Mutational analysis of an antibody Fv modelled against a VOC domain-containing protein

The starting design is an antibody Fv placed against a VOC domain-containing protein. Residues are numbered sequentially along each chain, not by an antibody scheme.

Target: MKEAVSPFHLAIPVYNLNTCRTFYRDVLGCEEGRSSDHWVDFNFFGHQLVIHYKPKESKADLHTNPVDGKEVPVPHFGVVLSWDIFHAFAEDLKSKNIEFIIEPYTRFEGLVGEQATMFFYDPSGNALEFKAFKDMNQLFAK

Starting design: VH: QVQLVQSGAEVKKPGASVKVSCKAFGYTFTDRNIHWVRQAPGQGLEWVGWISPYSGSTNYAQKFQGRVTMTRDTSISTAYMELSRLRSDDTAVYYCARTHSPNLSMFIWGQGTMVTVSS VL: DIQMTQSPSSVSASVGDRVTIACRASESIYENLNWYQQRPGKAPQLLIYAASSLESGVPSRFSGSGSGTDFTLTINSLQPEDFATYYCQQGWRRPFTFGGGTKLEIK

Modelled complex:
């Protein structure tokens, strides 16, 4: 029997610590871990996410969309959820007035590879994607 | 500079419909939802609903279901709110608003459009 | 629906005074509370978001506090331009709801 997959670790820049803290903690339901004046750890669906305050300067702009915002943002991050958890989470987010980049929708309904996805930004413009497969064995299918 | 500019005041009779426009400036129109909020004379603020300019998806407060239609025209960066079967208690200033930052439910407001419903 | 209750409904004060305005939510909204200023004949303008975060360009004499259900807007050293109506608003769940407003009048 294989060991469980180790938690992923990700650190992202944010331009207002308090607004992003509230977003991940309250809107996404991520429990806080350690924190400082400049960063906060979160239990992000079983993985470690750190939001790091970074003053916005003449460096790279997080709000840059290629042309008109019609493309999937790169980079983006998130998790693959179970089917039922994804849909419950999507309904909760809709009730909280989330502004989706791509609204929750199902592809290949009733077929092999049936999957759901949704995209949205955090308050600092970091892109998130949540995904689910009807059959989780399809996650790494060829 | 972000700005929302609304159409001018309207006077309507009971039973008519009104369509208010909201033109967006200073940002990519499809990036943020447009909310509609009204304020009856001497009263507080009441949320009517929202539209995603990106997808055209809408969410209306239950009080307005069946009477309100929100649309948009992305080619001219303009959102619309149409309210039908007007009653005297629909007399209000109607504001459009967008969220200030992604996924924080706080508003930047248009100047408002007075809609008066009288016999 | 989440009901927002503001108090007082009006307050009279003088230039230089400190004023506090309370807002209570009918259920926890965590820190998802915003404050707006509305001058007569004008649209509301954002002052405070996320309970305590000051909007850009808003004077530091404005401050917000609270979490859960109980929130406060404080204005230190009132100025002539501060006489307006103030609204709280929850941004937690649909339908978004506003407090009844607090009219701040010059004494």
């Amino acid at each position: 029997m294989k060991e469980a997959v180790s938690p992923f670790h990700l650190a992202i820049p944010v331009y207002n610590l308090n607004t992003c803290r509230t977003f991940y903690r309250d809107v996404l339901g991520c429990e806080e871990g350690r924190s400082s004046d400049h960063w906060v750890d979160f239990n992000f669906f079983g993985h470690q996410l750190v939001i790091h305050y970074k003053p916005k300067e003449s460096k790279a702009d997080l709000h840059t969309n290629p042309v008109d915002g019609k493309e999937v943002p790169v980079p983006h991050f998130g998790v693959v959820l179970s089917w039922d958890i994804f849909h419950a989470f999507a309904e909760d987010l809709k009730s909280k007035n989330i502004e989706f980049i791509i609204e929750p929708y199902t592809r290949f309904e009733g077929l092999v590879g049936e999957q759901a996805t949704m995209f949205f930004y955090d308050p600092s413009g970091n892109a998130l994607e949540f995904k689910a497969f009807k059959d989780m064995n399809q996650l790494f299918a060829k | 500079q972000v700005q929302l500019v609304q159409s001018g005041a309207e006077v309507k009779k009971p039973g008519a419909s009104v369509k208010v426009s909201c033109k967006a400036f200073g940002y990519t129109f499809t990036d943020r939802n447009i909310h509609w909020v009204r304020q009856a004379p001497g009263q507080g603020l009441e949320w009517v609903g929202w539209i995603s300019p990106y997808s055209g998806s809408t969410n209306y407060a239950q009080k307005f279901q069946g009477r309100v239609t929100m649309t948009r025209d992305t080619s001219i960066s303009t959102a619309y709110m149409e309210l039908s079967r007007l009653r005297s208690d629909d007399t209000a200033v109607y504001y459009c608003a967008r969220t200030h930052s992604p996924n924080l439910s706080m508003f930047i407001w248009g100047q408002g459009t007075m809609v008066t419903v009288s016999s | 629906d989440i009901q927002m209750t503001q108090s007082p409904s009006s307050v009279s004060a003088s230039v230089g005074d400190r004023v506090t305005i309370a807002c209570r939510a009918s259920e926890s909204i965590y820190e998802n509370l915003n404050w707006y200023q509305q001058r007569p004949g004008k649209a509301p303008q954002l002052l405070i978001y996320a309970a305590s975060s000051l909007e850009s360009g808003v004077p530091s004499r404005f401050s917000g506090s609270g979490s859960g259900t109980d929130f406060t807007l404080t204005i230190n050293s009132l100025q002539p331009e501060d006489f307006a109506t103030y609204y709280c608003q929850q941004g937690w769940r649909r339908p978004f709801t506003f407090g009844g407003g607090t009219k701040l009048e010059i004494k």

The third heavy-chain loop, CDR-H3, sits where the target helix bearing Thr19 and Phe23 meets the loops bearing Glu99 and Pro123. CDR-L1 reaches Arg25 and Asp26 further along that helix, while CDR-L3 meets the target from Asp92 to Asn97, and CDR-H2 hydrogen-bonds to target Glu103. All structures and statements about binding here come from computation, not experiment.

1. The first step, heavy P102L, replaces a CDR-H3 proline resting against target Tyr121 and Pro123. Computed binding goes down, and the starting design remains the current lead. The variant cannot be placed reliably, so its contacts offer no explanation.

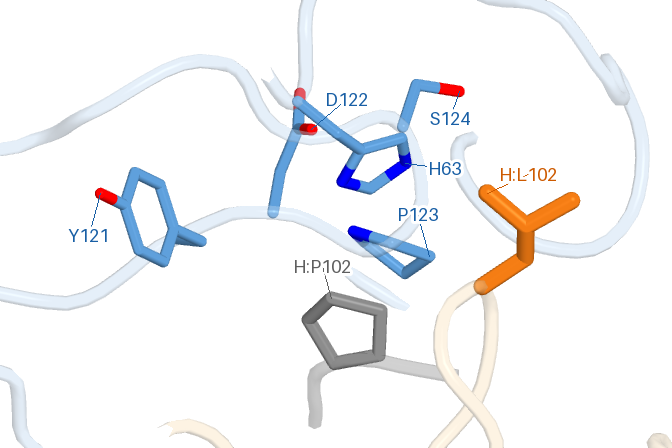
Heavy P102L is overlaid on the earlier pose near target Tyr121 and Pro123, with the old side chain gray, the new one orange and target residues blue. Only one of the repeated predictions is pictured each time, with dashes for its possible hydrogen bonds; only those that persist from model to model count as bonds in the text.

2. Heavy L104F and light E31H are made together. The CDR-H3 leucine touches target Thr19 and Pro123, and the CDR-L1 glutamate forms a salt bridge with target Arg25. Predicted affinity is much lower, and the pair is dropped. No dependable pose emerges, and the effects of the two mutations cannot be separated.

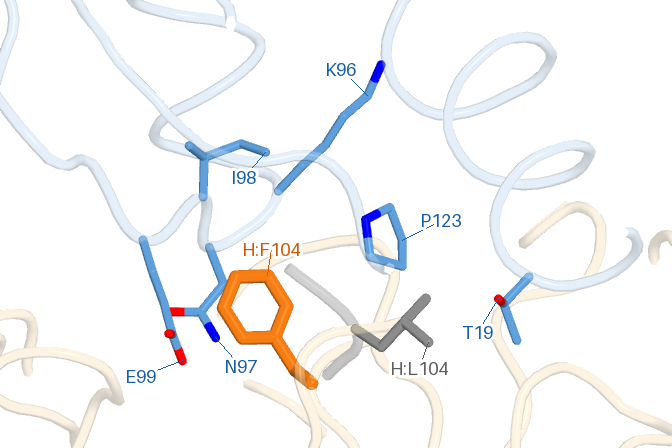
Heavy L104F is overlaid on the earlier pose near target Thr19, Asn97 and Pro123.

3. Heavy N103G removes a CDR-H3 side chain that lies against target Phe23, Ile98 and Glu99 and hydrogen-bonds to the target backbone at Glu99 and Tyr121. Predicted binding is greatly improved, and this variant becomes the current lead. The glycine only grazes the target, but heavy Asn33 and Thr99 gain hydrogen bonds to target Asn97, and heavy Leu104 reaches target Phe23. Having no side chain here probably lets the surrounding residues settle more closely.

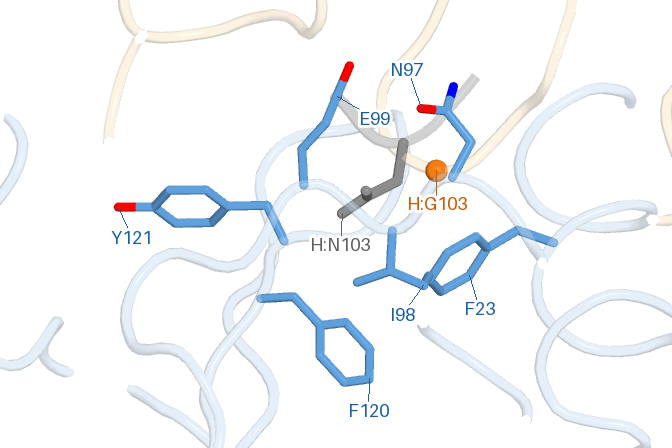
Heavy N103G is shown with target Phe23, Asn97, Ile98, Glu99 and Tyr121.

4. In CDR-H2, heavy W50D exchanges a tryptophan lying against target Asn97 for a small acidic residue. The mutation is predicted to be neutral and is not kept. The aspartate makes no stable contact, and heavy Asn33, His35 and Thr99 lose their hydrogen bonds to target Asn97. Gains elsewhere may compensate: heavy Pro102 touches target Tyr121, and light Arg94 bonds to the backbone of target Lys96.

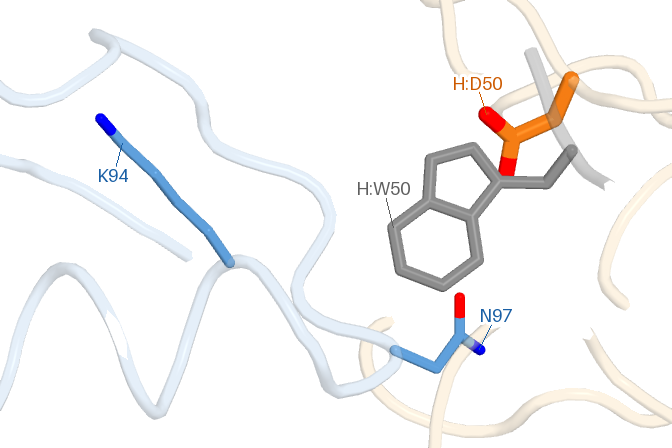
Heavy W50D is shown with target Lys94 and Asn97.

5. Heavy P102L is now applied to the current lead, where the proline touches target Pro123. The variant is inferior by the score and is set aside. Leucine lies against target Glu99 and Tyr121 instead. Although heavy Ser105 gains a hydrogen bond to target Asn97, heavy Asn33 and His35 lose theirs, and heavy Ser55 releases target Glu103. This suggests that replacing the rigid proline shifts how the heavy chain sits.

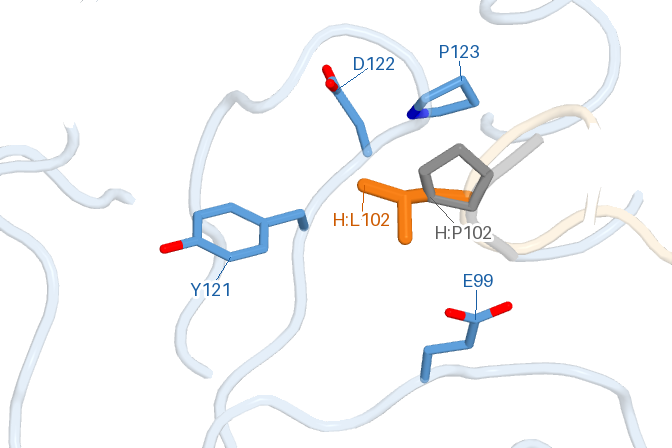
Heavy P102L is shown with target Glu99, Tyr121 and Pro123.

6. Heavy T99N alters a CDR-H3 threonine that hydrogen-bonds to target Asn97 and Glu99 and leans on the latter. Predicted binding is reduced, so threonine stays. Asparagine keeps the same partners and several nearby contacts form, but the backbone of heavy Leu104 loses its bond to target Asn97. These contacts do not clearly account for the result.

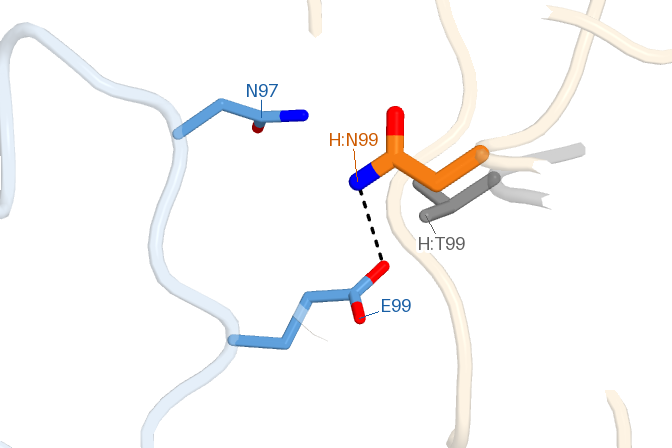
Heavy T99N is shown with target Asn97 and Glu99.

7. Heavy G103Y puts an aromatic ring where glycine skims target Phe23, Val27 and Asn97 through Glu99. Computed binding goes down sharply, and glycine is retained. The variant has no reliable pose; the likely cause is a lack of room between the target's helix and loop, consistent with glycine also outperforming asparagine.

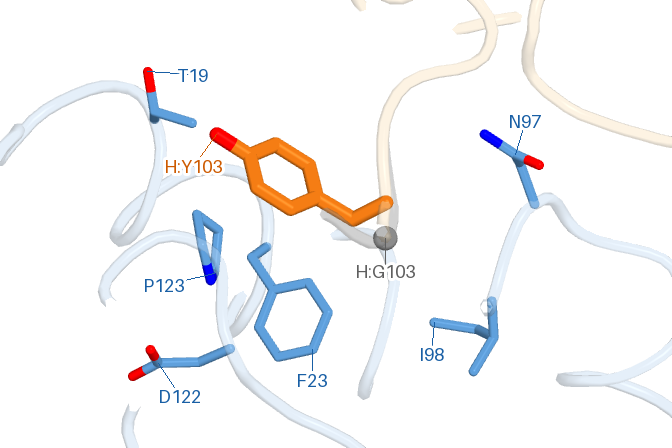
Heavy G103Y is shown with target Thr19, Phe23, Asn97, Ile98 and Pro123.

8. This step combines heavy P102L with light R93K. The proline contacts target Pro123, while the CDR-L3 arginine forms a salt bridge with target Asp92 and a hydrogen bond with Ser95, close to the like charge of Lys96. The pair is predicted to be strongly deleterious and is discarded. Leucine touches target Glu99, lysine merely rests on target Ser95, and packing elsewhere on target Thr19, Arg25 and Pro123 diminishes. Lysine may be unable to reproduce arginine's branched bonding, though this step isolates neither mutation.

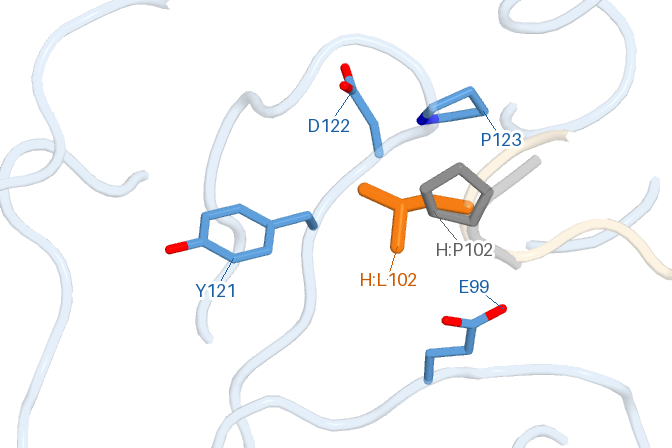
Heavy P102L is drawn beside target Glu99, Tyr121, Asp122 and Pro123.

9. Heavy L104R and heavy M106N make two hydrophobic CDR-H3 positions polar. The leucine nestles against target Thr19, Phe23 and Pro123 and bonds through its backbone to Asn97; the methionine only brushes target Thr19. Predicted affinity is far lower, and the current lead stands. Arginine scarcely reaches target Asn97, and asparagine has no lasting contact. Loss of the leucine's nonpolar packing is a plausible cause, although either mutation may contribute.

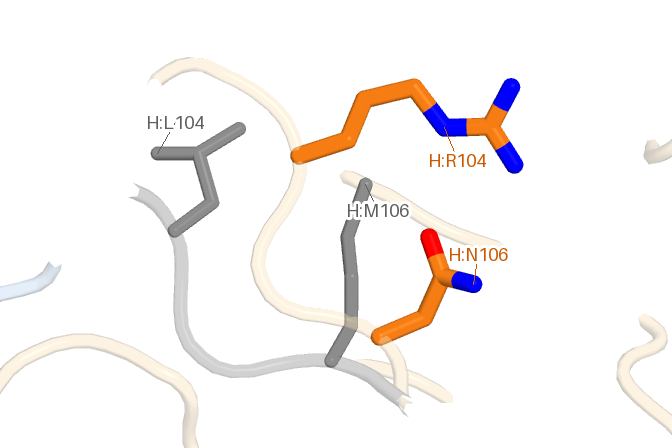
Heavy L104R and M106N are shown with the old binder overlaid on the new pose and no target residue near enough to draw.

10. Heavy N33I is paired with heavy G103R. The CDR-H1 asparagine hydrogen-bonds to target Asn97 and, through its backbone, to Glu99, while the glycine lightly touches the target around Phe23 and Ile98. The variant is markedly inferior by the score and is not pursued. Without a trustworthy pose, crowding by arginine and loss of the asparagine's side-chain bond are only possible explanations.

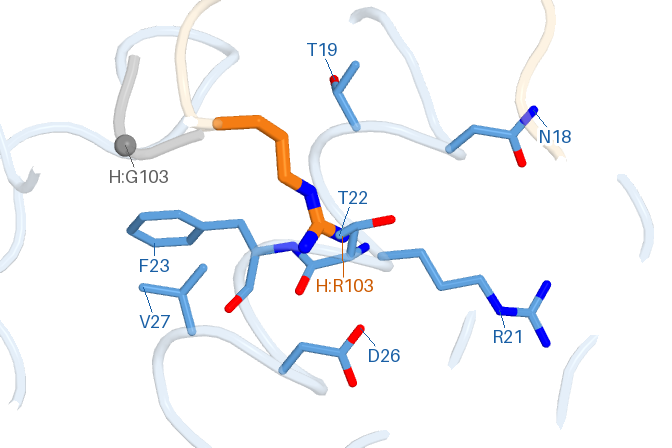
Heavy G103R is overlaid on the earlier pose near target Thr19, Thr22, Phe23 and Asp26.

11. Light N32L changes a CDR-L1 asparagine that touches and hydrogen-bonds to target Asp26. Computed binding goes up, and the mutation joins the current lead. Leucine spreads across target Thr22, Asp26 and Val27; heavy Ser101 gains contact with target Thr19, while light Trp92 leaves target Asp26. Broader nonpolar packing on the helix appears to outweigh the lost hydrogen bond.

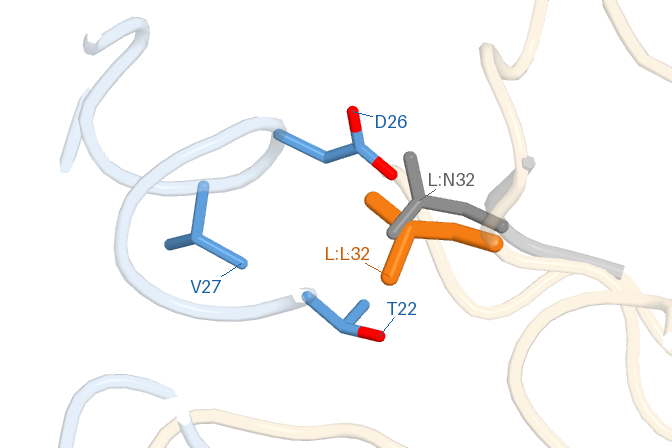
Light N32L is shown with target Thr22, Asp26 and Val27.

12. Heavy P102F substitutes phenylalanine for the proline lying on target Pro123. It is predicted to be deleterious and is not adopted. The ring meets target Tyr121 and Gly125, but heavy Trp50 parts from target Lys96 and Asn97, and heavy Thr99 loses its bond to that asparagine. Accommodating the ring may pull the heavy chain off this target loop.

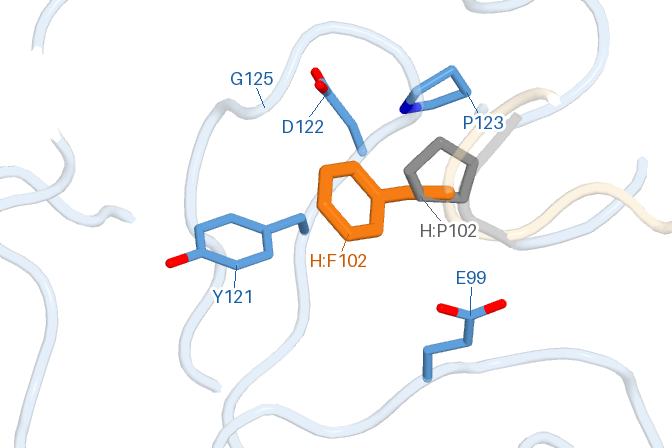
Heavy P102F is shown with target Tyr121, Pro123 and Gly125.

13. Heavy P102L is tested with light Leu32 in place, the proline still touching target Pro123. Predicted binding is essentially unchanged, and proline is kept. Leucine contacts target Glu99 instead, with no changes elsewhere, which may explain why it is tolerated here but not in step 5.

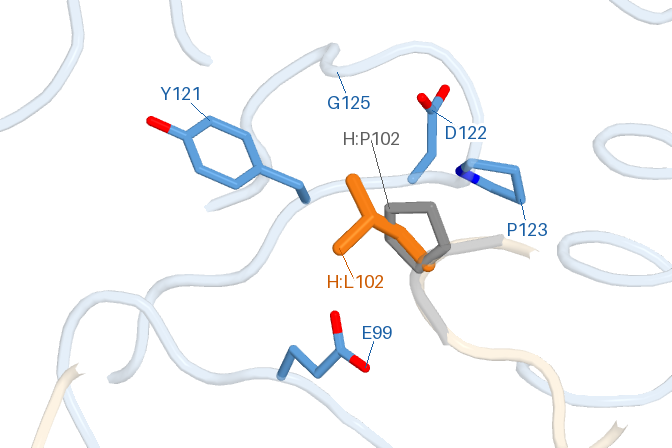
Heavy P102L appears with target Glu99, Tyr121, Pro123 and Gly125.

14. Light R93L replaces the arginine that pairs with target Asp92 and bonds to Ser95, near the positive charge of Lys96. Predicted affinity is lower, so arginine remains. Leucine lies against target Ser95 and Lys96 without the polar bonds, and CDR-H3 loses contacts with target Thr19 and Asn97. The salt bridge and hydrogen bond seem worth more than relief from charge repulsion.

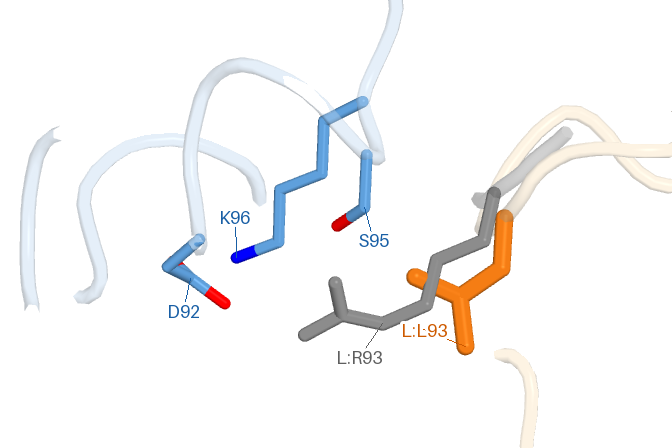
Light R93L is shown with target Asp92, Ser95 and Lys96.

15. Light Y30K and light E31H change adjacent CDR-L1 residues. The tyrosine rests on target Asp26, and the glutamate forms a salt bridge with target Arg25 while sitting near the like-charged Asp26. The pair is predicted to be beneficial, and both mutations enter the current lead. Lysine keeps the contact with target Asp26, and histidine touches and hydrogen-bonds to both target residues. Less negative charge beside the aspartate may help, but neither mutation can be credited alone.

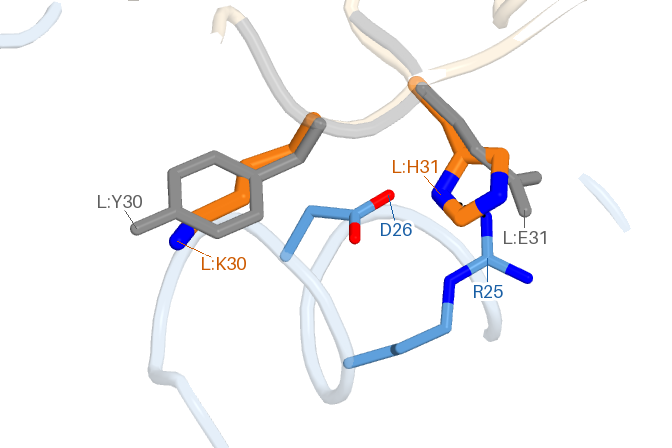
Light Y30K and E31H are shown with target Arg25 and Asp26.

16. Heavy P102L is made in this new background, again replacing the proline against target Pro123. It is predicted to be neutral and is not carried forward. Leucine touches target Glu99, heavy Ser101 regains target Thr19, and light Ser53 loses a hydrogen bond to target Asn18, changes that may roughly cancel.

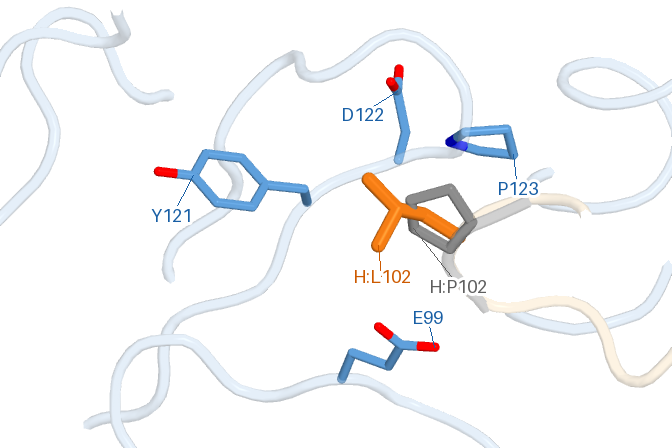
Heavy P102L is shown alongside target Glu99, Tyr121, Asp122 and Pro123.

The best design overall is that of step 15, carrying heavy N103G and light Y30K, E31H and N32L. Its predicted binding is far better than that of the start, and its interface is modelled with confidence.

Final design: VH: QVQLVQSGAEVKKPGASVKVSCKAFGYTFTDRNIHWVRQAPGQGLEWVGWISPYSGSTNYAQKFQGRVTMTRDTSISTAYMELSRLRSDDTAVYYCARTHSPGLSMFIWGQGTMVTVSS VL: DIQMTQSPSSVSASVGDRVTIACRASESIKHLLNWYQQRPGKAPQLLIYAASSLESGVPSRFSGSGSGTDFTLTINSLQPEDFATYYCQQGWRRPFTFGGGTKLEIK

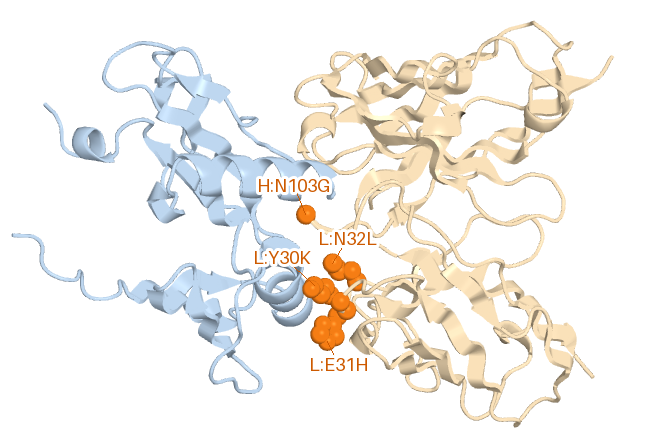
The final complex is shown with the target pale blue, the binder pale orange and side chains that differ from the start as orange spheres.

Against this target, the predictions favor a CDR-H3 with glycine at heavy 103, leucine at heavy 104 against target Thr19, Thr22 and Pro123, and threonine at heavy 99 bonding to target Glu99. Proline is the safest choice at heavy 102, where leucine is at best neutral. Polar heavy Asn33 and His35 engage target Asn97, although step 4 suggests that their bonds can be traded for other contacts.

On the light chain, the predictions favor nonpolar leucine at position 32 against the target helix, lysine and histidine together at 30 and 31 facing target Arg25 and Asp26, and arginine at 93 for target Asp92 and Ser95. They argue against bulk at heavy 103, phenylalanine at heavy 102 and giving up the light Arg93 salt bridge. Aromatic or charged replacements for heavy Leu104 also look unfavorable, though that evidence comes only from paired mutations.